Q: The target is a phosphate ABC transporter substrate-binding protein from Desulfobacteraceae, or possibly one domain of it: MANTTVSASDLVVIVHPDNPMTRISQKDVSDMFLGRQRTFPTGDPALVLEANRNSSIRETFFLRLNGMTLKRLNAYWARLQFSGNVQPPPEMENSQAVLAAVRRHQNAIGYIDAGILDDTVKSVLRLKE

The starting design is a 63-residue minibinder: QPVDEELVEDFFLHVAEQLPKEEMSENNPPLIDRMAKILNKNLPVTKKEVKRLFKKFLKKHIQ

This is the structural model for those sequences.
């Protein structure tokens, strides 16, 4: 009987446990991570935390979220950087850094592998394999 | 893997939409340097490659 780790392959979008939001749409997440929206759907300011730019988790996240490849995502940011004063969200070193930042900041939002999710943060969207 | 030239060309088209035609020139080092810094930060492309692709773009799209 093959042992499965299905939960480890999913990605979860996480926020601080005291954030009142319980769910968020893929559209809102996409708009936040692409810099089109600087607030949560509630209107509160958001600190958006990106994964390491070359990580497989970042690639997987955007493919599942909106179908963008990393090449297309990076080209998108190049165009915005030329046009305006918009910068990509700050990049975290790894998923543990994302967890630590989200736990520390009530206005943070990030994403991690579901396999490392614990009760110190709150999952508001799951992107299944 | 080599840079996807279509993505770099799309970047140049985006830049061309924002600048006067006379600024889109091989003889504009500040623009070329600015474009190269942004592209190198975001895509696997060197300044030498940006210059080459920009010359190609100008022949194809501006002249």
């Amino acid at each position: 009987m093959a042992n499965t780790t299905v939960s480890a392959s999913d990605l979860v979008v996480i926020v601080h446990p005291d954030n009142p939001m319980t769910r968020i749409s893929q559209k809102d997440v996409s708009d936040m991570f692409l810099g089109r929206q600087r607030t949560f759907p509630t209107g509160d300011p958001a600190l958006v935390l990106e994964a390491n730019r070359n990580s497989s988790i970042r690639e997987t996240f955007f493919l599942r979220l909106n179908g963008m490849t990393l090449k297309r995502l990076n080209a998108y940011w190049a165009r915005l950087q030329f046009s305006g004063n918009v910068q990509p969200p700050p990049e975290m070193e790894n998923s543990q850094a994302v967890l630590a930042a989200v736990r520390r900041h009530q206005n943070a939002i990030g994403y991690i592998d579901a396999g490392i999710l614990d009760d110190t943060v709150k999952s508001v969207l799951r992107l299944k394999e | 893997q080599p840079v996807d030239e279509e993505l770099v060309e799309d970047f140049f088209l985006h830049v061309a939409e924002q600048l006067p035609k006379e600024e889109m020139s091989e003889n504009n080092p500040p623009l070329i340097d600015r474009m190269a810094k942004i592209l190198n930060k975001n895509l696997p492309v060197t300044k030498k490659e940006v210059k080459r692709l920009f010359k190609k773009f100008l022949k194809k799209h501006i002249q």

Where do they meet?

A: Every structure and binding outcome here is computed rather than measured. Two binder helices lie against a helical stretch of the target. From the first, Leu7 touches target Lys71 and Ala75, Phe11 covers target Ala78, Arg79 and Phe82, and His14 and Gln18 hydrogen-bond to target Ser83. From the second, Asn42 and Leu43 meet target Asn74. Binder Val15, Leu31, Arg34 and Ile38 also gather around target Phe82.

Q: Call the best binder so far the reference. How does the starting design change with leucine in place of Gln18, tyrosine in place of Lys41 and glycine in place of Pro44?

A: This mutant comes out ahead in the prediction and becomes the reference. Leu18 gives up the hydrogen bond to target Ser83 but still packs against it and Phe82. Tyr41 rests on target Arg53, which the like-charged lysine only grazed. Loop position 44 makes no lasting contact either way. Nonpolar packing and less repulsion may both help, but neither is isolated.

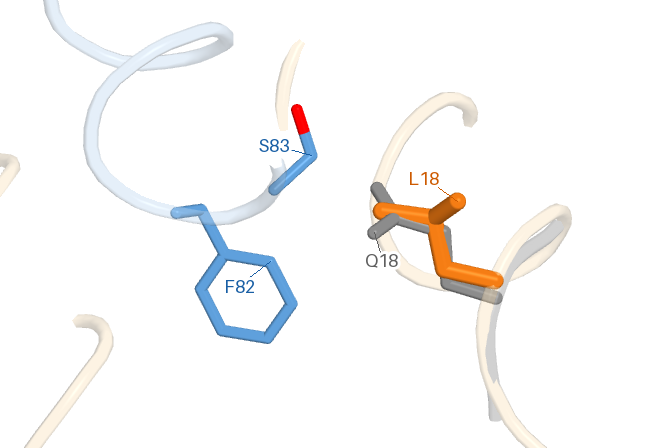
Leucine in place of Gln18 beside target Phe82 and Ser83, with the old side chain gray, the new one orange and target residues blue. Only one of the repeated predictions is pictured each time, with dashes for its possible hydrogen bonds; some don't hold up in repeat predictions, and the text doesn't count them.

Q: What about leucine in place of Phe11, glutamine in place of Leu18 and valine in place of Leu31?

A: They are predicted to weaken binding greatly. Leu11 keeps target Ala78 but loses Arg79 and Phe82. Gln18 regains its hydrogen bond to target Ser83, while Val31 falls out of contact. All three positions let go of target Phe82, suggesting that leaving this ring uncovered is costly.

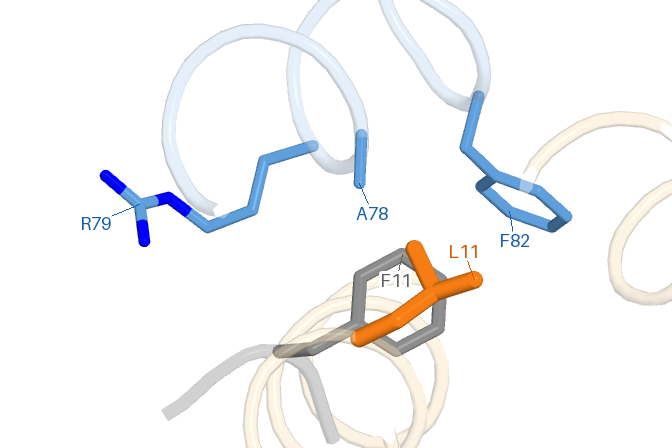
Leucine in place of Phe11, with target Ala78, Arg79 and Phe82.

Q: And isoleucine in place of Phe11, isoleucine in place of Leu19 and glutamine in place of Ile38?

A: The mutant comes out far behind in the prediction. It has no reliable placement, so its contacts are unknown. In the reference, Phe11 and Ile38 both cover target Ala78 and Phe82, whereas Leu19 hardly reaches the target. A smaller side chain and a polar amide plausibly suit that nonpolar patch poorly.

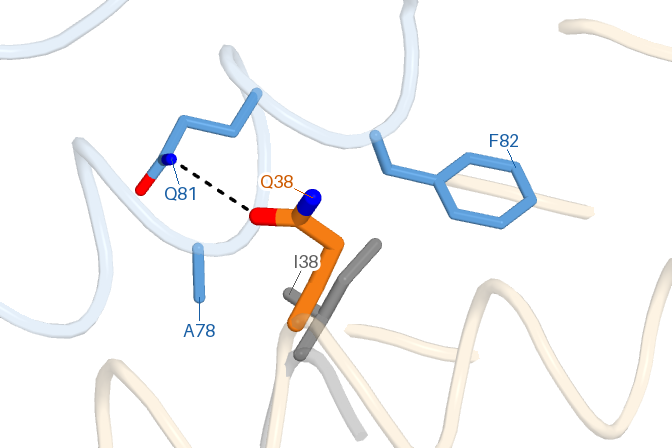
Glutamine in place of Ile38, with target Ala78, Gln81 and Phe82.

Q: What comes of phenylalanine in place of His14 and lysine in place of Arg34?

A: Predicted binding is about the same, so the reference stays. Phe14 cannot make histidine's hydrogen bond to the backbone of target Arg79, but still lies against that residue and Ser83. Lys34, long and positive like arginine, preserves both the packing and the hydrogen bond to the backbone of target Phe82.

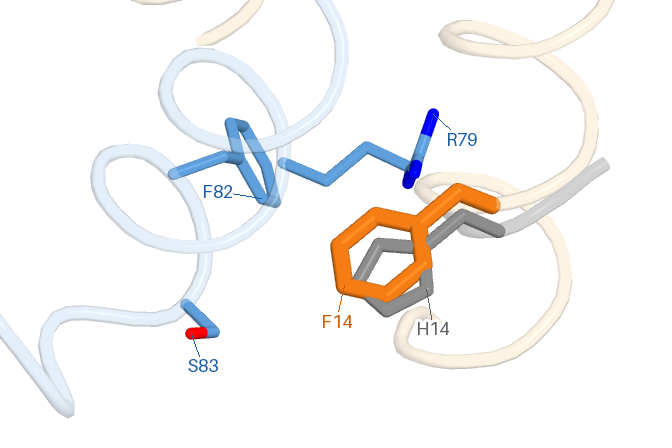
Phenylalanine in place of His14, near target Arg79, Phe82 and Ser83.

Q: How about tyrosine in place of Phe11, histidine in place of Leu18 and valine in place of Ile38?

A: These mutations are predicted to diminish binding sharply, and no trustworthy bound arrangement emerges. All three original residues touch target Phe82. Adding polar groups and shortening a side chain around that ring may spoil the fit, though tyrosine's hydroxyl cannot be blamed alone.

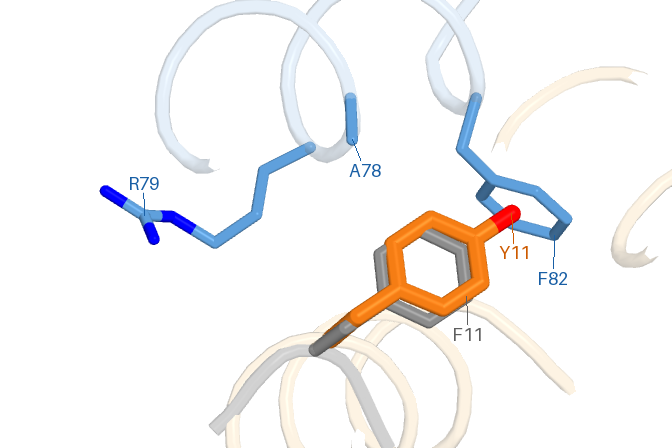
Tyrosine in place of Phe11, with target Ala78, Arg79 and Phe82.

Q: Suppose the binder has glutamine in place of Phe11, methionine in place of Leu18 and leucine in place of Tyr41?

A: It falls far behind in the prediction, with its position on the target uncertain. The mutations remove the aromatic rings that meet target Phe82 and Arg53. Polar glutamine facing a largely nonpolar patch is a reasonable suspect, but there are no dependable contacts to confirm it.

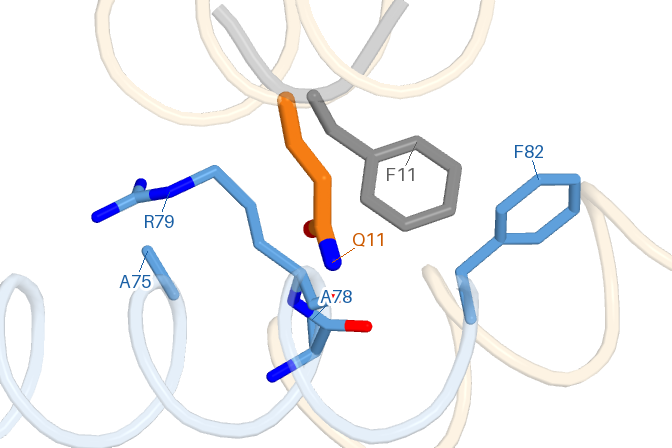
Glutamine in place of Phe11, overlaid on the reference pose beside target Ala75, Ala78, Arg79 and Phe82.

Q: What happens with tyrosine in place of Arg34, lysine in place of Tyr41 and tyrosine in place of Asn42?

A: The prediction is roughly level, and the reference stands. Tyr34 stays against target Phe82, with its hydrogen bond moving to the backbone of target Gln81. Tyr42 loses a backbone hydrogen bond to target Asn74 but spreads onto target Arg53, Trp77 and Pro88. Lys41, however, puts a positive charge near that arginine, so gains and losses may cancel.

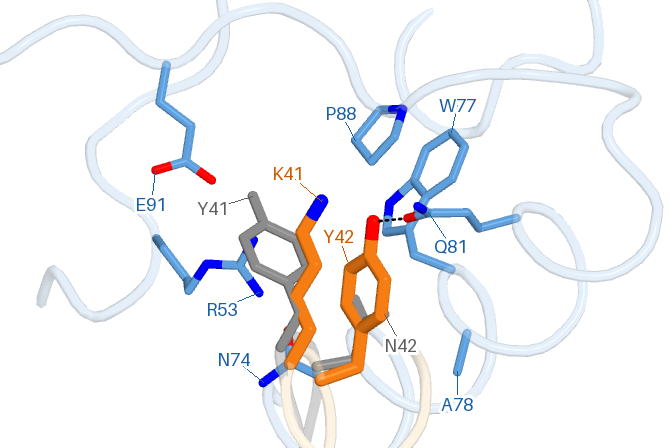
Tyrosine in place of Asn42 and lysine in place of Tyr41, near target Arg53, Asn74, Trp77 and Gln81.

Q: And methionine in place of Leu19, tryptophan in place of Tyr41 and isoleucine in place of Leu43?

A: This combination is predicted to weaken binding. Met19 gains packing against target Phe82, but Trp41 trades packing against target Arg53 for a backbone hydrogen bond. Ile43 loses target Ala75 and only brushes Asn74, perhaps because a side chain branched close to the backbone fits less well there.

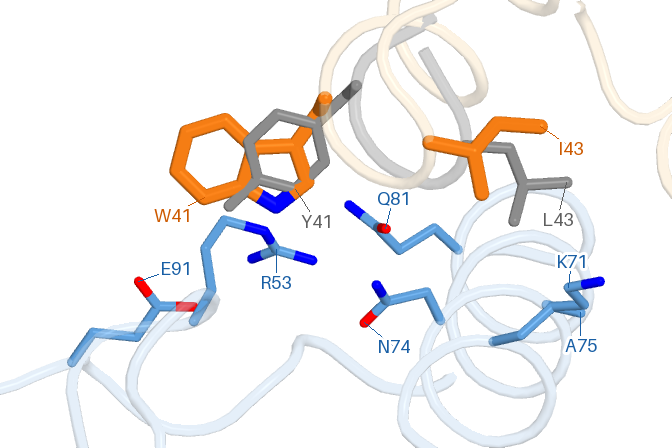
Tryptophan in place of Tyr41 and isoleucine in place of Leu43, near target Arg53, Asn74 and Ala75.

Q: What does phenylalanine in place of His14 do alongside tyrosine in place of His61?

A: Predicted binding holds about steady, and neither mutation is kept. Phe14 again retains the packing against target Arg79 and Ser83 without the hydrogen bond, which suggests that bond is dispensable. Position 61, on the third helix, has no persistent target contact with either side chain.

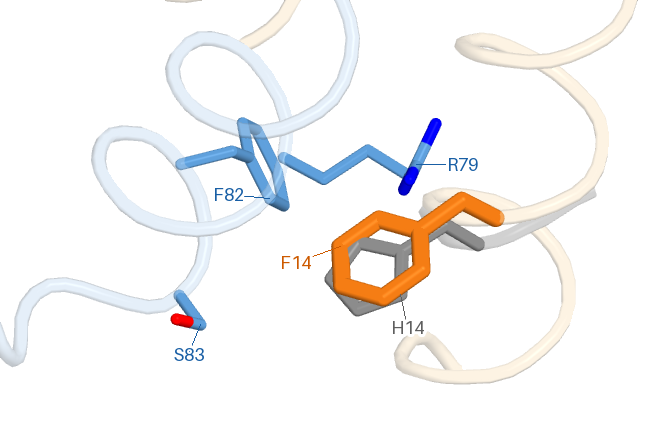
Phenylalanine in place of His14, beside target Arg79, Phe82 and Ser83.

Q: How does the binder fare with asparagine in place of His14, phenylalanine in place of Leu31 and valine in place of Arg34?

A: It comes out far behind in the prediction and cannot be placed with confidence. Valine's side chain cannot reproduce arginine's hydrogen bond to the backbone of target Phe82. Phe31 might crowd that ring, and Asn14 might fall short of target Arg79, but these are inferences from the old contacts.

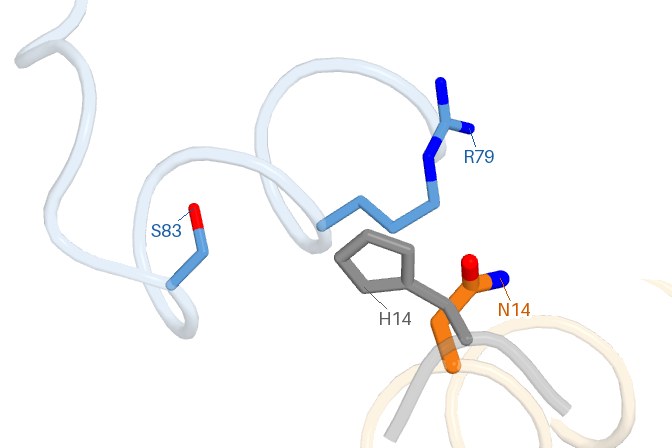
Asparagine in place of His14, with target Arg79 and Ser83.

Q: What about glutamate in place of His14, isoleucine in place of Tyr41 and arginine in place of Asn42?

A: Together they are predicted to diminish binding greatly. Glu14 still touches target Arg79 but loses the hydrogen bond and the Ser83 contact. Ile41 scarcely reaches target Arg53. Arg42 loses the hydrogen bonds to target Asn74 and Gln81 and sits near target Arg58, probably adding repulsion to the lost contacts.

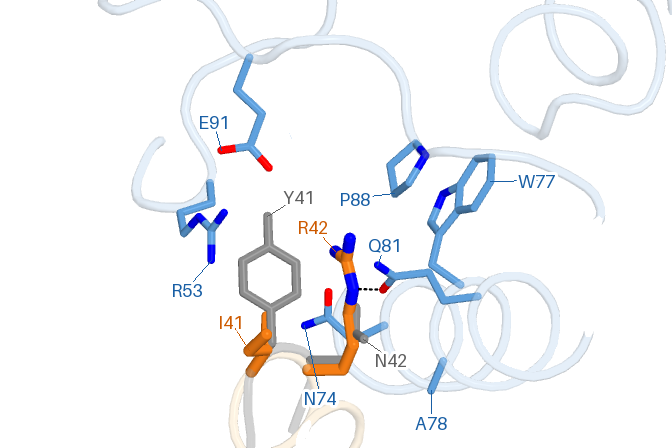
Arginine in place of Asn42 and isoleucine in place of Tyr41, near target Arg53, Asn74, Trp77 and Gln81.

Q: And leucine in place of Met35 with phenylalanine in place of Tyr41?

A: The mutant roughly ties in the prediction and is not carried forward. Leu35 touches target Phe82 as methionine does. Phe41 rests against target Pro88 instead of Arg53, so one packing contact may substitute for another.

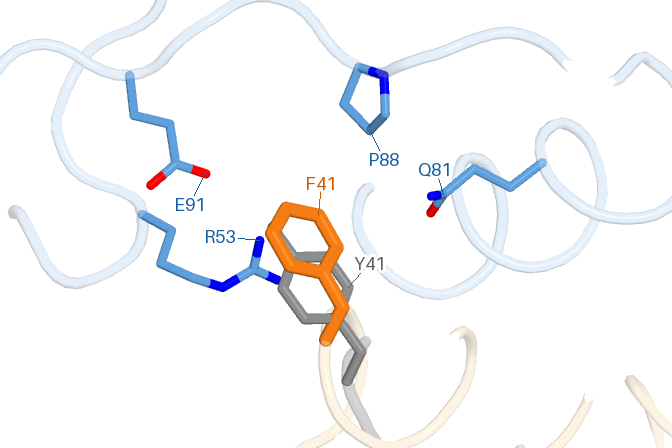
Phenylalanine in place of Tyr41, among target Arg53, Gln81, Pro88 and Glu91.

Q: What follows from methionine in place of Leu7, leucine in place of Phe11 and valine in place of Leu19?

A: Binding is predicted to weaken a great deal. Met7 keeps target Lys71 and Ala75, and Val19 gains target Phe82. Leu11, though, again loses target Arg79 and Phe82, and binder Leu43 slips off target Asn74. The repeated pattern suggests that leucine cannot span the surface phenylalanine covers.

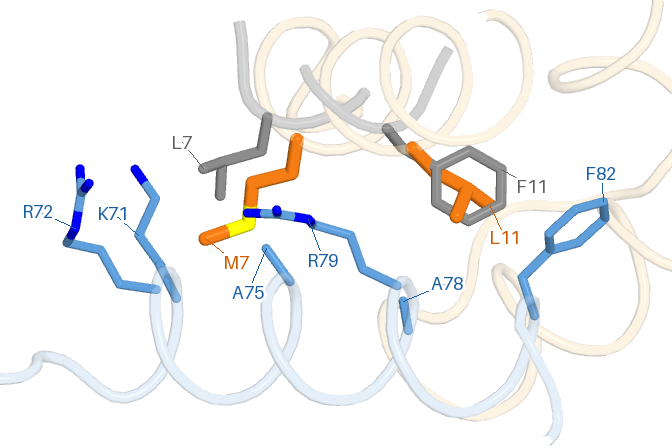
Leucine in place of Phe11 and methionine in place of Leu7, near target Lys71, Ala75, Ala78, Arg79 and Phe82.

Q: How about glutamine in place of His14, serine in place of Leu18 and threonine in place of Ile38?

A: The prediction puts this mutant far behind. Gln14 hydrogen-bonds to target Arg79 but leaves Ser83, and Ser18 makes no stable contact. Thr38 keeps target Ala78 and Phe82 but loses Gln81, which binder Tyr41 now touches. Small polar residues probably give poorer cover around target Phe82.

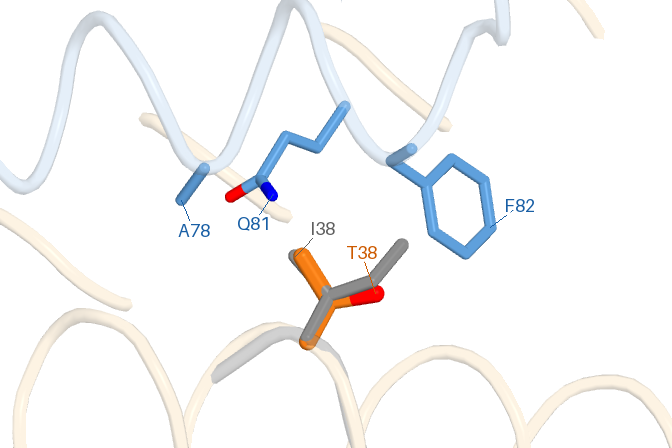
Threonine in place of Ile38, with target Ala78, Gln81 and Phe82.

Q: What of aspartate in place of Leu7, tryptophan in place of Leu31 and glutamine in place of Tyr41?

A: They are predicted to diminish binding severely, leaving the bound arrangement unresolved. Aspartate puts a charge where leucine packed against target Lys71 and Ala75, tryptophan may be too bulky beside target Phe82, and glutamine removes the ring on target Arg53. Any of these could contribute.

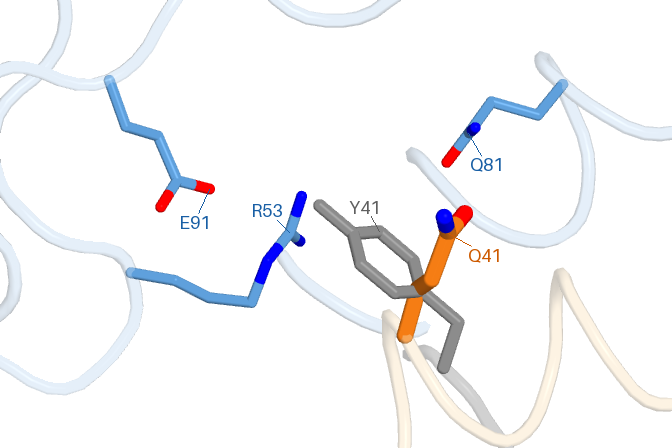
Glutamine in place of Tyr41, with target Arg53, Gln81 and Glu91.

Q: And isoleucine in place of Asp4, asparagine in place of Leu18 and glycine in place of Met35?

A: Predicted binding is essentially unchanged, so the reference remains. Positions 18 and 35 both lose target Phe82. Elsewhere, Ile4 packs against target Lys71, binder Glu6 forms a salt bridge with target Arg72, and binder Leu7 touches that arginine too. These gains may compensate, or the lost contacts may matter little.

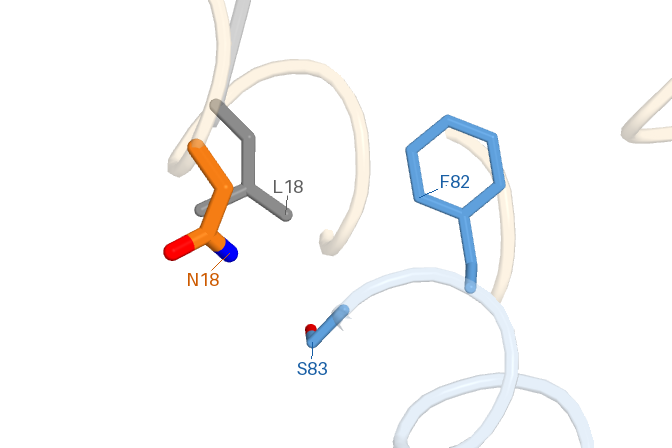
Asparagine in place of Leu18, with target Phe82 and Ser83.

Q: What happens with valine in place of Ile32 and phenylalanine in place of Leu43?

A: The pair is predicted to boost binding, and this mutant becomes the reference. Phe43 keeps target Asn74 and Ala75 and reaches Ala78, while binder Tyr41 gains packing and a hydrogen bond with target Glu91. The larger ring may fill the surface better. Position 32 has no steady contact before or after, but could act indirectly.

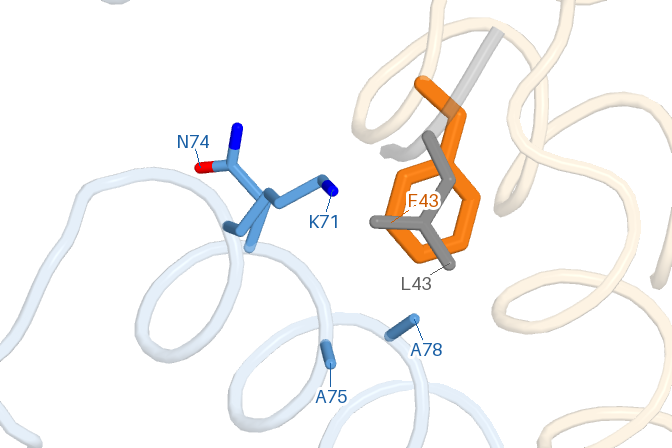
Phenylalanine in place of Leu43, with target Lys71, Asn74, Ala75 and Ala78.

Q: How about phenylalanine in place of His14, lysine in place of Arg34 and alanine in place of Val45?

A: These are predicted to strengthen binding, and all three enter the reference. Phe14 touches target Ser83 as well as Arg79, histidine's only partner in the preceding reference. Lys34 preserves the hydrogen bond to the backbone of target Phe82, position 45 stays out of contact, and binder Phe43 loses target Ala78. The first two mutations were neutral earlier, so Ala45 or the changed background may matter; the contacts do not settle it.

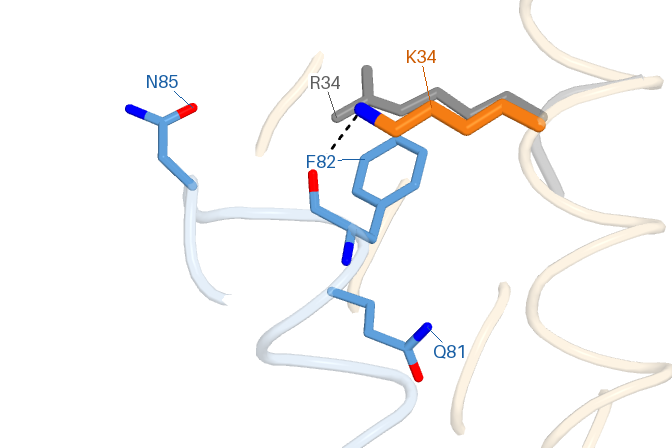
Lysine in place of Arg34, with target Gln81, Phe82 and Asn85.

Q: And tyrosine in place of Asp4, tryptophan in place of Phe14 and isoleucine in place of Phe43?

A: That mutant comes out far behind in the prediction. Tyr4 forfeits aspartate's salt bridge with target Lys71. Trp14 keeps target Arg79 and exchanges Ser83 for Phe82. Ile43 again loses target Ala75 and only skims Asn74, and binder Tyr41 stops packing against target Glu91. Several losses probably add up.

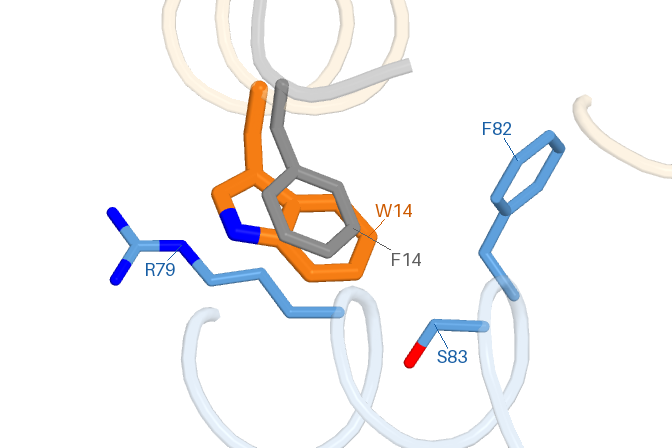
Tryptophan in place of Phe14, with target Arg79, Phe82 and Ser83.

Q: Which design is best overall?

A: The reference carrying Phe14, Leu18, Val32, Lys34, Tyr41, Phe43, Gly44 and Ala45, which comes out far ahead of the start in the prediction: QPVDEELVEDFFLFVAELLPKEEMSENNPPLVDKMAKILNYNFGATKKEVKRLFKKFLKKHIQ

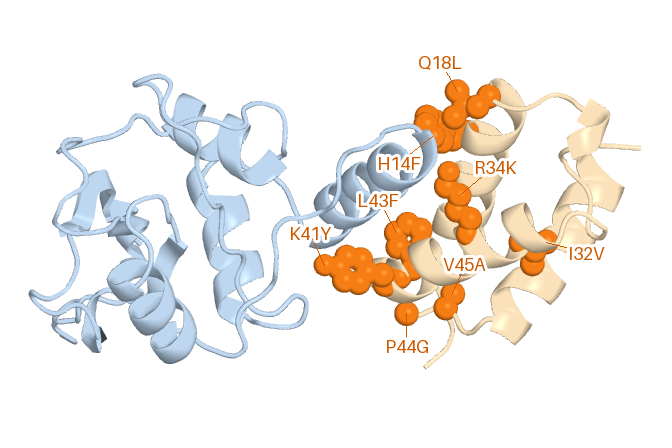
The whole final complex, with the target pale blue, the binder pale orange and side chains that differ from the start as orange spheres.

Q: What does this target want from a binder?

A: The predictions favor nonpolar cover over target Ala78 and Phe82, centered on binder Phe11 and Ile38 and supported by Val15, Leu18, Leu31 and Met35. Every mutant altering position 11, 31 or 38 falls far behind, though always with other mutations present. Positions 18 and 35 appear more forgiving.

Around that core, they favor phenylalanine or histidine at binder position 14, and a donor such as lysine or arginine at 34 that reaches the target backbone. Binder Tyr41 suits target Arg53 and Glu91, and binder Asn42 supplies hydrogen bonds to target Arg53 and Gln81. Phenylalanine or leucine at 43 covers target Asn74 and Ala75, while binder Asp4 and Leu7 offer target Lys71 an opposite charge and a nonpolar surface.

The predictions argue against smaller or more polar residues at binder positions 11 and 38, resizing Leu31, isoleucine at 43, and positive charges at 41 or 42 near the target's arginines.